The starting design is an antibody Fv, a pair of heavy and light variable domains, modelled against a DUF3168 domain-containing protein from Brachyspira.

Target sequence: MIENAIYTILKELTEDKADGVYLDFVNDSTIDKNKTYIVYSLITSTPHYNFEYGRNVYQIAVYSNDLSKALNIQREIGKHFSNLIDIIEDTEICGCDVSNETSNYVEGFYQAISIINILYKY

Starting design: VH: QVQLVQSGAEVKKPGSSVKVSCKASGYTFTSYGISWVRQAPGQGLEYLGIIYLIYGRANYNEKFKGRVTITADKSTSTAYMELSSLRSEDTAVYYCARWPVYISSGESNENVWGQGTMVTVSS VL: DVVMTQSPLSLPVTLGQPASISCRSSQSLLDHLGNNELYWFQQRPGQSPRRLIYKASNRDSGVPDRFSGSGSGTDFTLKISRVEAEDVGVYYCMQRFKLPYTFGQGTKLEIK

Predicted starting complex, target first:
């Protein structure tokens, strides 16, 4: 499943810097403003022309009280996913583009966002 | 066949260093992490660290902070673990393993261990 | 560090009988995707460890179906439905949820 592949990549890439990787939302009973969180969410999913492939667009948001830390993690995520071709968690990733990197302030967190567009084989 | 072949046994004096090699074959070397685990005689398994070759980054067990260095040479498909300031309690078999990062129905994510390298630290 | 506690540490079993090994973690290993970052390894005498079970319940390729893993969160079990002579060795659970990755103490399985 593509979401498991993305989770595994993000966890491996960031587990020495971030306190958790989450799909869609952080469990709100454990939110700590001194921690660093990574949240990825599906934006769109489109079957590829030959029905053997999927094209999924995800938002990856890094939340931290330290802007430099959030931006550094965002850059590492973008670097890794750019032109990614790999087989991860029974999923063949055939390519990936990174676009629309932005940053913001959200209720005591700096938010650094990457948009990834993944082509993968079902 | 996926294989990890380690360098031979070493006898070292306290205060010296040891560098163990782990040569990989049968797969795309840069697609997987290589972890290092040790086992003292009659004891359990202890994690030392991992190198994620895609990123060229190593993560270490804090217990060994400052004494362990994990590196790789992509041109020879070889990972290395160096342990410095050796003590008698560092006497152990040192294993490299292809870390179980990927799970594939084609079995490309097979967990594979090296044969182990005995390191003996004695006066 | 996440502490992994195995029981029993010594497990004598009669050939053909079932065996069960417990592993308990000091914190939940369940991620929000529903995966448990818990792994089971077998180490036969004089050999390197070999992974048997990944993500708590999934058997590796080539592992006999008499081996099964179960559990979630903090409590996990490895079962052997019928112990064979080749099953002699030490069994370890390991967590990959949080650095540093940690192993249980090991369970030595012997034929009595």
């Amino acid at each position: 499943m593509i979401e498991n592949a993305i989770y595994t990549i993000l966890k491996e890439l960031t587990e020495d810097k971030a306190d958790g990787v989450y799909l869609d939302f952080v469990n709100d009973s454990t939110i700590d403003k001194n921690k660093t969180y990574i949240v990825y969410s599906l934006i769109t999913s489109t079957p590829h022309y030959n029905f053997e492939y999927g094209r999924n667009v995800y938002q990856i948001a890094v939340y931290s009280n330290d802007l430099s830390k959030a931006l550094n993690i965002q850059r590492e995520i973008g670097k890794h996913f750019s032109n990614l071709i790999d087989i991860i968690e029974d999923t063949e990733i055939c390519g990936c583009d990174v676009s629309n990197e932005t940053s913001n302030y959200v209720e005591g967190f700096y938010q650094a966002i990457s948009i990834i567009n993944i082509l993968y084989k079902y | 066949q996926v294989q990890l072949v380690q360098s031979g046994a070493e006898v070292k004096k306290p205060g010296s260093s040891v560098k163990v090699s782990c040569k990989a074959s049968g797969y795309t070397f840069t697609s997987y992490g290589i972890s290092w685990v040790r086992q003292a005689p009659g004891q359990g398994l202890e994690y030392l660290g991992i190198i994620y070759l895609i990123y060229g980054r190593a993560n270490y067990n804090e217990k060994f902070k400052g004494r362990v260095t994990i590196t790789a040479d992509k041109s020879t498909s070889t990972a290395y673990m160096e342990l410095s300031s050796l003590r008698s309690e560092d006497t152990a078999v040192y294993y490299c393993a292809r870390w179980p990062v990927y799970i594939s129905s084609g079995e490309s994510n097979e967990n594979v261990w090296g044969q182990g390298t005995m390191v003996t630290v004695s006066s | 560090d996440v502490v992994m506690t195995q029981s029993p540490l010594s497990l004598p079993v009669t050939l053909g009988q079932p065996a069960s090994i417990s592993c308990r973690s000091s914190q939940s290993l369940l991620d929000h995707l529903g995966n448990n970052e818990l792994y089971w390894f077998q180490q036969r005498p004089g050999q390197s460890p070999r992974r048997l079970i990944y993500k708590a319940s999934n058997r590796d390729s080539g592992v006999p179906d008499r081996f099964s893993g179960s559990g979630s969160g903090t409590d996990f079990t490895l079962k052997i439905s019928r112990v064979e002579a080749e099953d002699v060795g030490v069994y370890y659970c390991m967590q990959r949820f949080k650095l540093p990755y940690t192993f249980g103490q090991g369970t030595k399985l012997e034929i009595k």

Every structure and every verdict on binding here comes from computation, with no experiment behind it. Numbering runs sequentially along each chain, and binder residues are marked heavy or light.

The design sits on a largely acidic surface. In CDR-H2, heavy Tyr52 and Tyr55 lie against Glu12 on a target helix, while heavy Arg57 forms salt bridges with target Asp16 and Glu76. CDR-H3 reaches the target stretch from Asp86 to Asp90. CDR-L1 gathers around target Tyr7, and CDR-L3 meets target Lys11, Glu12, Glu15 and Asp16. Each trial mutates the incumbent, the best design so far, and is compared with it.

## Trial 1: heavy 103 and light 32

Q: Heavy Ile103 in CDR-H3 only grazes target Glu89 and Asp90. Light His32 in CDR-L1 rests against target Tyr7, Tyr22 and Leu23 and hydrogen-bonds to the backbone of target Val21. What happens with heavy Ile103→Tyr and light His32→Phe together?

A: The variant ranks lower, and its placement is too uncertain to read new contacts. Phenylalanine keeps a ring but lacks histidine's hydrogen-bonding nitrogens, a plausible cost, although this pair cannot isolate either mutation.

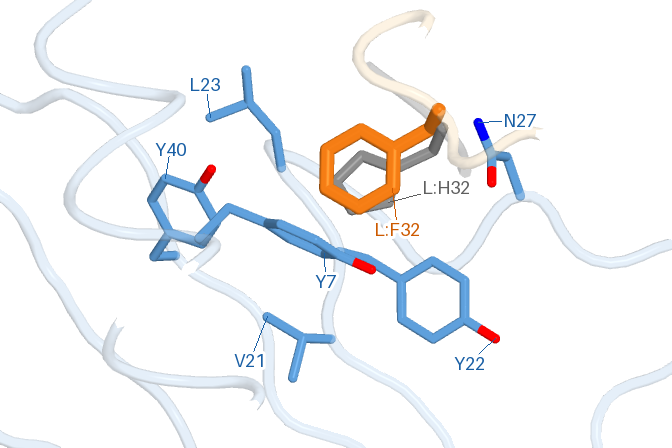
Light His32→Phe near target Tyr7, Val21, Tyr22 and Leu23, with the old side chain gray, the new one orange and target residues blue. The close-ups each come from a single predicted structure, whose polar contacts are dashed; the description keeps to bonds found in a majority of the models.

## Trial 2: heavy 102 and light 96

Q: Heavy Tyr102 hydrogen-bonds to target Asp86 and leans on Ile88. Light Arg96 in CDR-L3 forms a salt bridge with target Glu12 and a backbone hydrogen bond to target Lys11, whose positive charge lies near its own. How do heavy Tyr102→Asn and light Arg96→Gln fare?

A: The predicted effect is negative, with no dependable model of the complex. Glutamine should relieve the repulsion, but giving up both a salt bridge and an aromatic contact may outweigh that relief.

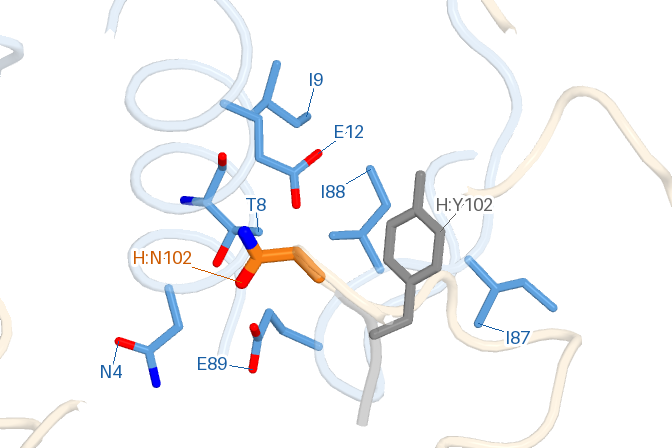
Heavy Tyr102→Asn, overlaid on the incumbent's pose, with target Thr8, Glu12, Ile88 and neighbours.

## Trial 3: heavy 109 and light 101

Q: Heavy Asn109 in CDR-H3 has no lasting contact with the target, whereas light Tyr101 in CDR-L3 lies against target Glu15 and hydrogen-bonds to it. What follows from heavy Asn109→Gln with light Tyr101→Lys?

A: This pair ranks lower, and no clear binding geometry emerges. Lysine might seem a natural partner for glutamate, but a flexible chain may be a poor substitute for a ring that holds its hydroxyl in place. The heavy mutation could also contribute.

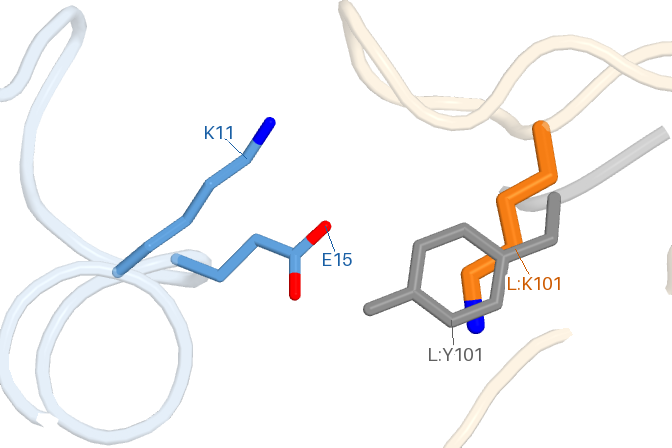
Light Tyr101→Lys beside target Lys11 and Glu15.

## Trial 4: light 99

Q: Light Leu99 in CDR-L3 rests on target Glu15 and Asp16. How does the polar side chain of light Leu99→Asn compare?

A: It ranks lower, and its contacts cannot be assigned reliably. Even charged residues have nonpolar carbons, and leucine probably covers these better than asparagine does.

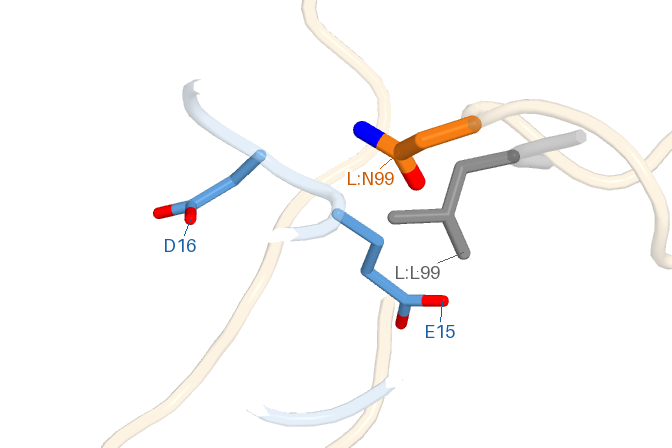
Light Leu99→Asn next to target Glu15 and Asp16.

## Trial 5: heavy 102 and light 96 revisited

Q: Heavy Tyr102 still touches target Asp86 and Ile88, and light Arg96 still engages target Lys11 and Glu12. What if heavy Tyr102→Asn comes with light Arg96→Phe?

A: The incumbent ranks higher than this variant, whose position on the target is unresolved. As in trial 2, the tyrosine ring and the arginine charge vanish together, so either loss, or both, could be responsible.

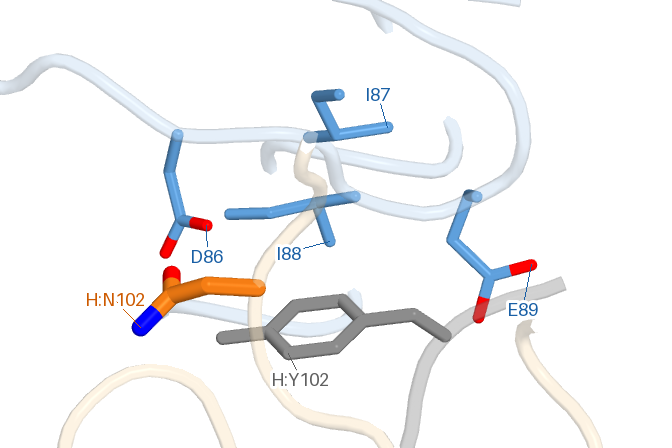
Heavy Tyr102→Asn, superimposed on the incumbent's pose, near target Asp86, Ile87, Ile88 and Glu89.

## Trial 6: heavy 108

Q: Heavy Ser108 in CDR-H3 makes no consistent target contact. What does heavy Ser108→Phe do?

A: Its predicted effect is negative, and the complex is modelled with little certainty. The contacts do not explain this, though a bulky ring might disturb the loop's shape.

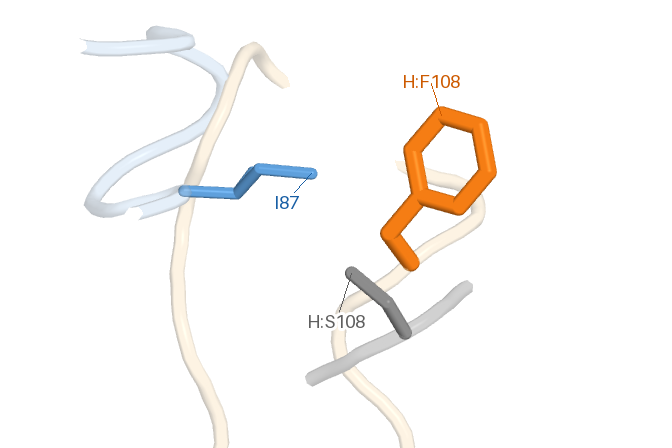
Heavy Ser108→Phe, laid onto the incumbent's pose, with target Ile87.

## Trial 7: light 31

Q: Light Asp31 in CDR-L1 sits against target Tyr7. Where does light Asp31→Ser, smaller and uncharged, rank?

A: Lower than the incumbent. Without a trustworthy structure the reason is tentative: serine may offer less surface to the tyrosine, or support the loop differently.

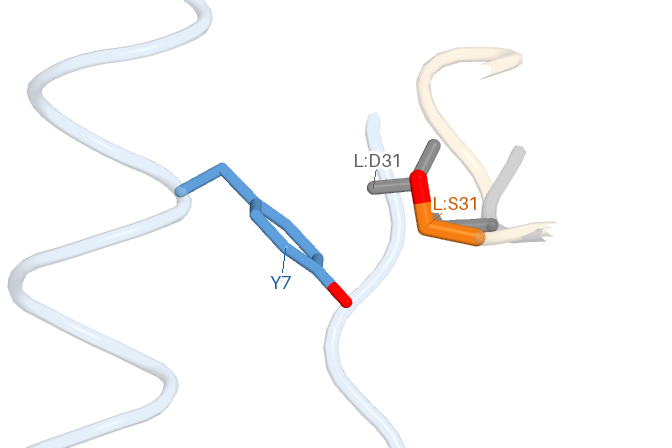
Light Asp31→Ser, placed on the incumbent's pose, beside target Tyr7.

## Trial 8: light 32

Q: Light His32 nestles among target Tyr7, Tyr22 and Leu23 and bonds to the target's backbone at Val21. What comes of light His32→Ile alone?

A: The predicted effect is negative, and the new contacts remain uncertain. Both replacements tried here are nonpolar, which suggests that this site rewards a hydrogen bond as well as packing.

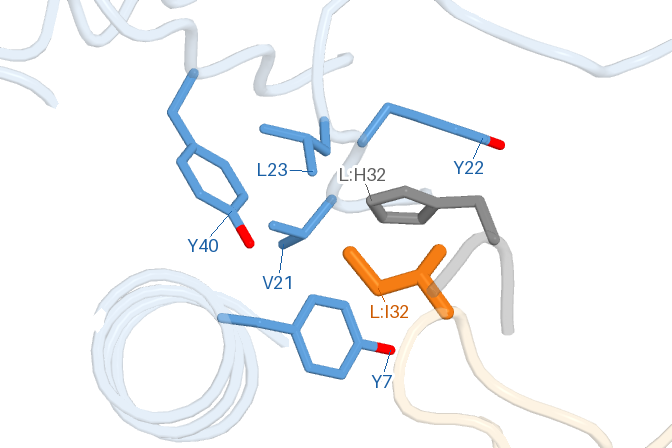
Light His32→Ile among target Tyr7, Val21, Tyr22, Leu23 and Tyr40.

## Trial 9: heavy 101

Q: Heavy Val101 in CDR-H3 touches target Glu12. What is the effect of heavy Val101→Arg, which swaps a short nonpolar side chain for a long, positive one?

A: The variant ranks far higher and becomes the incumbent. Heavy Arg101 forms a salt bridge with target Asp86, lies along Ile88 and makes a backbone-to-backbone hydrogen bond with Glu89. Elsewhere, heavy Tyr55 gains contact with target Ile9 and heavy Ser104 hydrogen-bonds to target Asp90, while heavy Ile54 leaves target His80. Arginine probably suits the site because it can reach an acid beyond valine's range while its carbon stem covers a nonpolar neighbour.

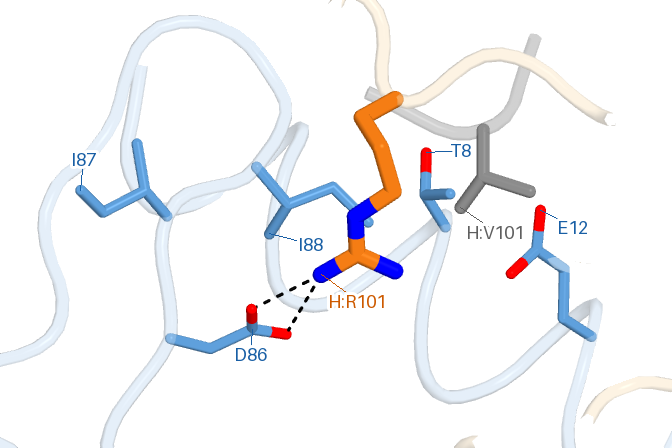
Heavy Val101→Arg with target Thr8, Glu12, Asp86, Ile87 and Ile88.

## Trial 10: heavy 57 and 103

Q: Heavy Arg57 pairs with target Asp16 and Glu76, hydrogen-bonds to the backbone of target Leu13 and sits near the like charge of target Lys17. Heavy Ile103 just brushes target Glu89 and Asp90. How do heavy Arg57→Lys and heavy Ile103→Tyr fare together?

A: The predicted effect is positive, and both are carried forward. Heavy Lys57 keeps the Leu13 and Asp16 interactions and stays near Lys17, but loses the bridge to Glu76. Heavy Tyr103 lies against target Asn4, Tyr7 and Glu89, and its backbone hydrogen-bonds to target Thr8.

The surroundings shift too. Heavy Arg101 gains contact with target Thr8 and Glu12, and heavy Tyr102 with target Lys11. Target Glu89 loses its backbone bond to heavy Arg101 and its salt bridge to light Lys55, and target Asp90 loses its bond to heavy Ser104. The tyrosine's broader packing is a plausible source of the gain, but neither mutation is isolated. The same tyrosine appears in the lower-ranked trial 1, so the accompanying mutation or the presence of heavy Arg101 probably matters.

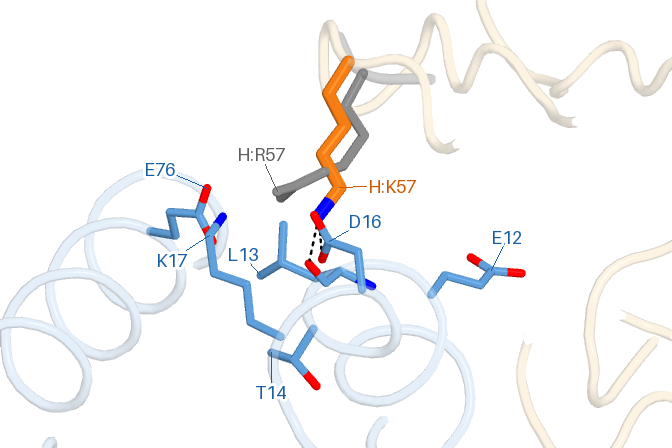
Heavy Arg57→Lys near target Leu13, Asp16, Lys17 and Glu76.

## Trial 11: heavy 105 and light 31

Q: Heavy Ser105 in CDR-H3 now rests on target Glu89, and light Asp31 makes only glancing contact with target Tyr7. What results from heavy Ser105→Asp with light Asp31→Glu?

A: The pair ranks lower. Heavy Asp105 puts a negative charge beside target Glu89, while light Glu31 still hardly reaches Tyr7. Heavy Lys57 gains packing with target Leu13 and heavy Asn59 a bond to the backbone of target Glu12, but heavy Tyr102 loses its packing with target Glu15. Charge repulsion is the likeliest cost, though the light mutation may share the blame.

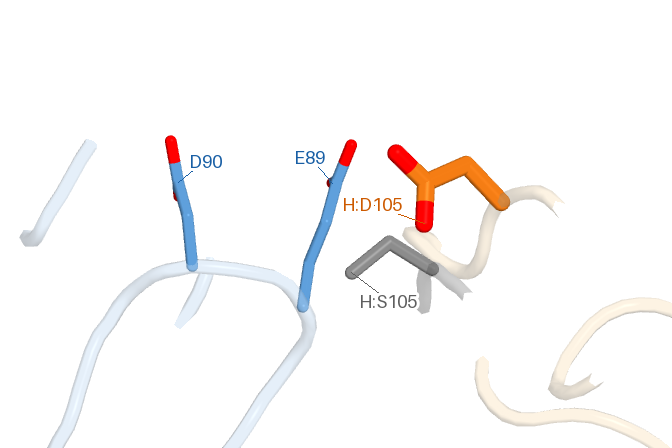
Heavy Ser105→Asp beside target Glu89 and Asp90.

## Trial 12: light 33

Q: Light Leu33 in CDR-L1 lies against Asn4 and Tyr7 on the target helix. How does light Leu33→Arg fare on this acidic protein?

A: It ranks far lower, and the binder can no longer be placed with confidence. Leucine probably supplies a compact nonpolar fit that a long, charged side chain cannot match. A target's overall charge is a poor guide to any single patch.

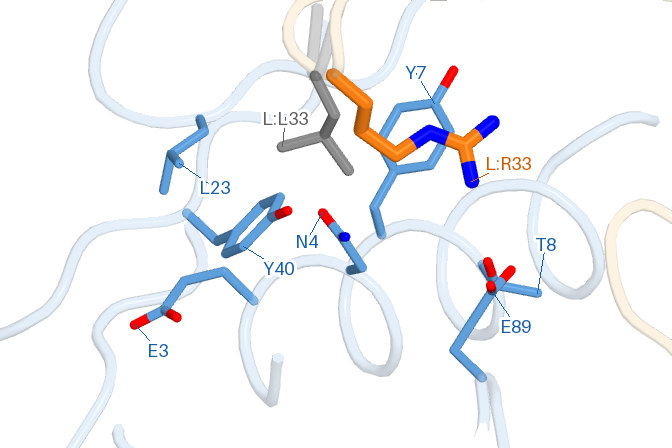
Light Leu33→Arg with target Glu3, Asn4, Tyr7, Leu23 and neighbours.

## Trial 13: heavy 52

Q: Heavy Tyr52 in CDR-H2 covers target Glu12 and hydrogen-bonds to Glu15. What does the smaller ring of heavy Tyr52→His do?

A: The ranking is essentially unchanged, and the incumbent keeps its tyrosine. Histidine only skims the two glutamates, so the contacts do not readily explain the tie. The tyrosine's hydrogen bond may contribute less than it appears to.

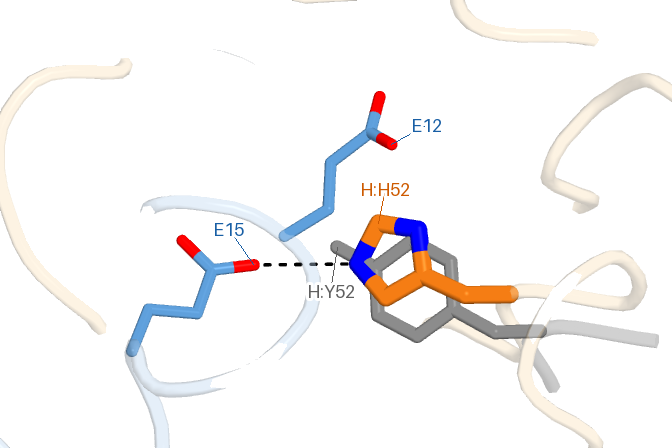
Heavy Tyr52→His next to target Glu12 and Glu15.

## Trial 14: heavy 102 and light 99

Q: Heavy Tyr102 now lies along target Thr8, Lys11, Glu12 and Glu15, with a hydrogen bond to Glu15. Light Leu99 touches target Glu15 and Asp16. What happens with heavy Tyr102→Leu and light Leu99→Phe?

A: The variant ranks higher and takes over as incumbent. Heavy Leu102 fits against target Tyr7, Thr8 and Lys11, and its backbone hydrogen-bonds to target Glu12. Light Phe99 rests on target Glu15. Both positions may favor nonpolar bulk, which would fit the lower ranks of variants with asparagine at either, but the credit cannot be divided.

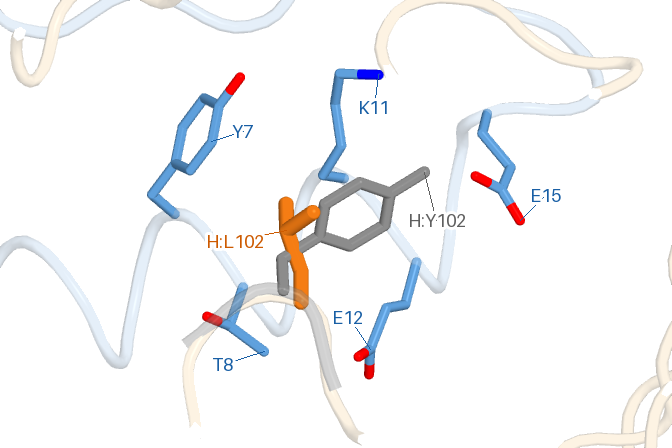
Heavy Tyr102→Leu along target Tyr7, Thr8, Lys11, Glu12 and Glu15.

## Trial 15: heavy 52 revisited

Q: Heavy Tyr52 retains its packing against target Glu12 and its hydrogen bond to Glu15. Where does heavy Tyr52→Asp rank?

A: Far lower, so the tyrosine stays. No reliable arrangement is predicted, but aspartate would put a negative charge beside two glutamates. Since histidine is tolerated, repulsion or loss of the ring is a likelier cause than loss of the hydrogen bond.

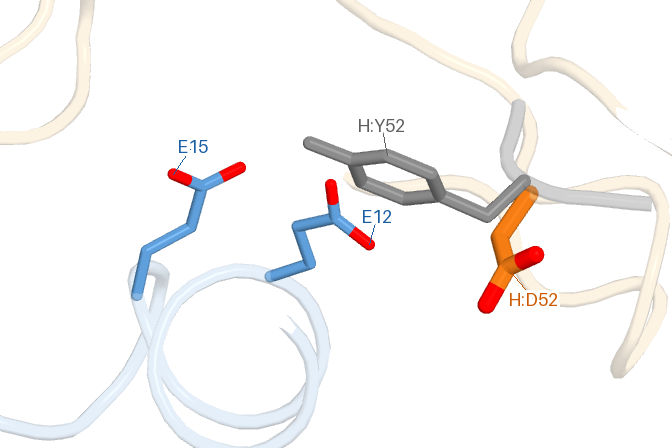
Heavy Tyr52→Asp, overlaid on the incumbent's pose, with target Glu12 and Glu15.

## The resulting design

The best design overall is that of trial 14, which ranks far higher than the start and has a confidently predicted interface. It carries heavy Arg57→Lys, Val101→Arg, Tyr102→Leu and Ile103→Tyr, together with light Leu99→Phe.

Final design: VH: QVQLVQSGAEVKKPGSSVKVSCKASGYTFTSYGISWVRQAPGQGLEYLGIIYLIYGKANYNEKFKGRVTITADKSTSTAYMELSSLRSEDTAVYYCARWPRLYSSGESNENVWGQGTMVTVSS VL: DVVMTQSPLSLPVTLGQPASISCRSSQSLLDHLGNNELYWFQQRPGQSPRRLIYKASNRDSGVPDRFSGSGSGTDFTLKISRVEAEDVGVYYCMQRFKFPYTFGQGTKLEIK

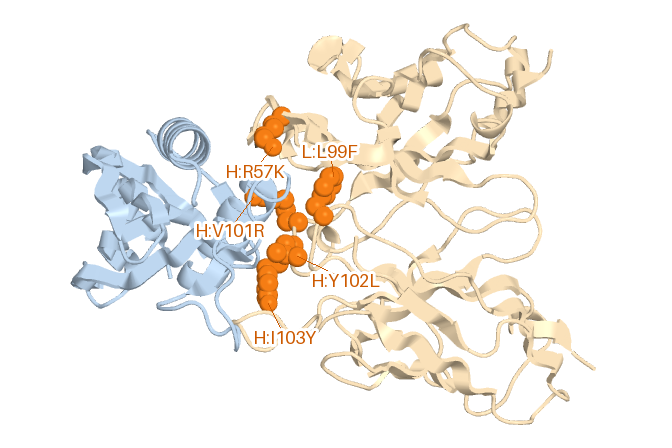
The whole final complex, with the target pale blue, the binder pale orange and the side chains that differ from the start as orange spheres.

## What this target wants

The predictions favor a binder that covers the target helix from Asn4 to Leu13 with rings and nonpolar side chains, and places positive charges where they can reach particular acids. The clearest case is arginine at heavy 101, which bridges target Glu12 and Asp86 in the final model. Leucine at heavy 102 and tyrosine at heavy 103 extend the packing, lysine at heavy 57 pairs with target Asp16, and phenylalanine at light 99 covers target Glu15. Support for these four comes only from paired mutations.

Among the retained positions, the predictions favor histidine at light 32 for packing and hydrogen bonding, leucine at light 33, aspartate over serine at light 31, and tyrosine or histidine at heavy 52. Tyrosine probably suits light 101 against target Glu15. Heavy Tyr55 and Asn59 also carry the modelled interface, though no trial varies them.

The predictions argue most strongly against aspartate at heavy 52 and arginine at light 33. They also disfavor asparagine at light 99, phenylalanine at heavy 108, nonpolar replacements at light 32 and, less certainly, an acid at heavy 105 beside target Glu89.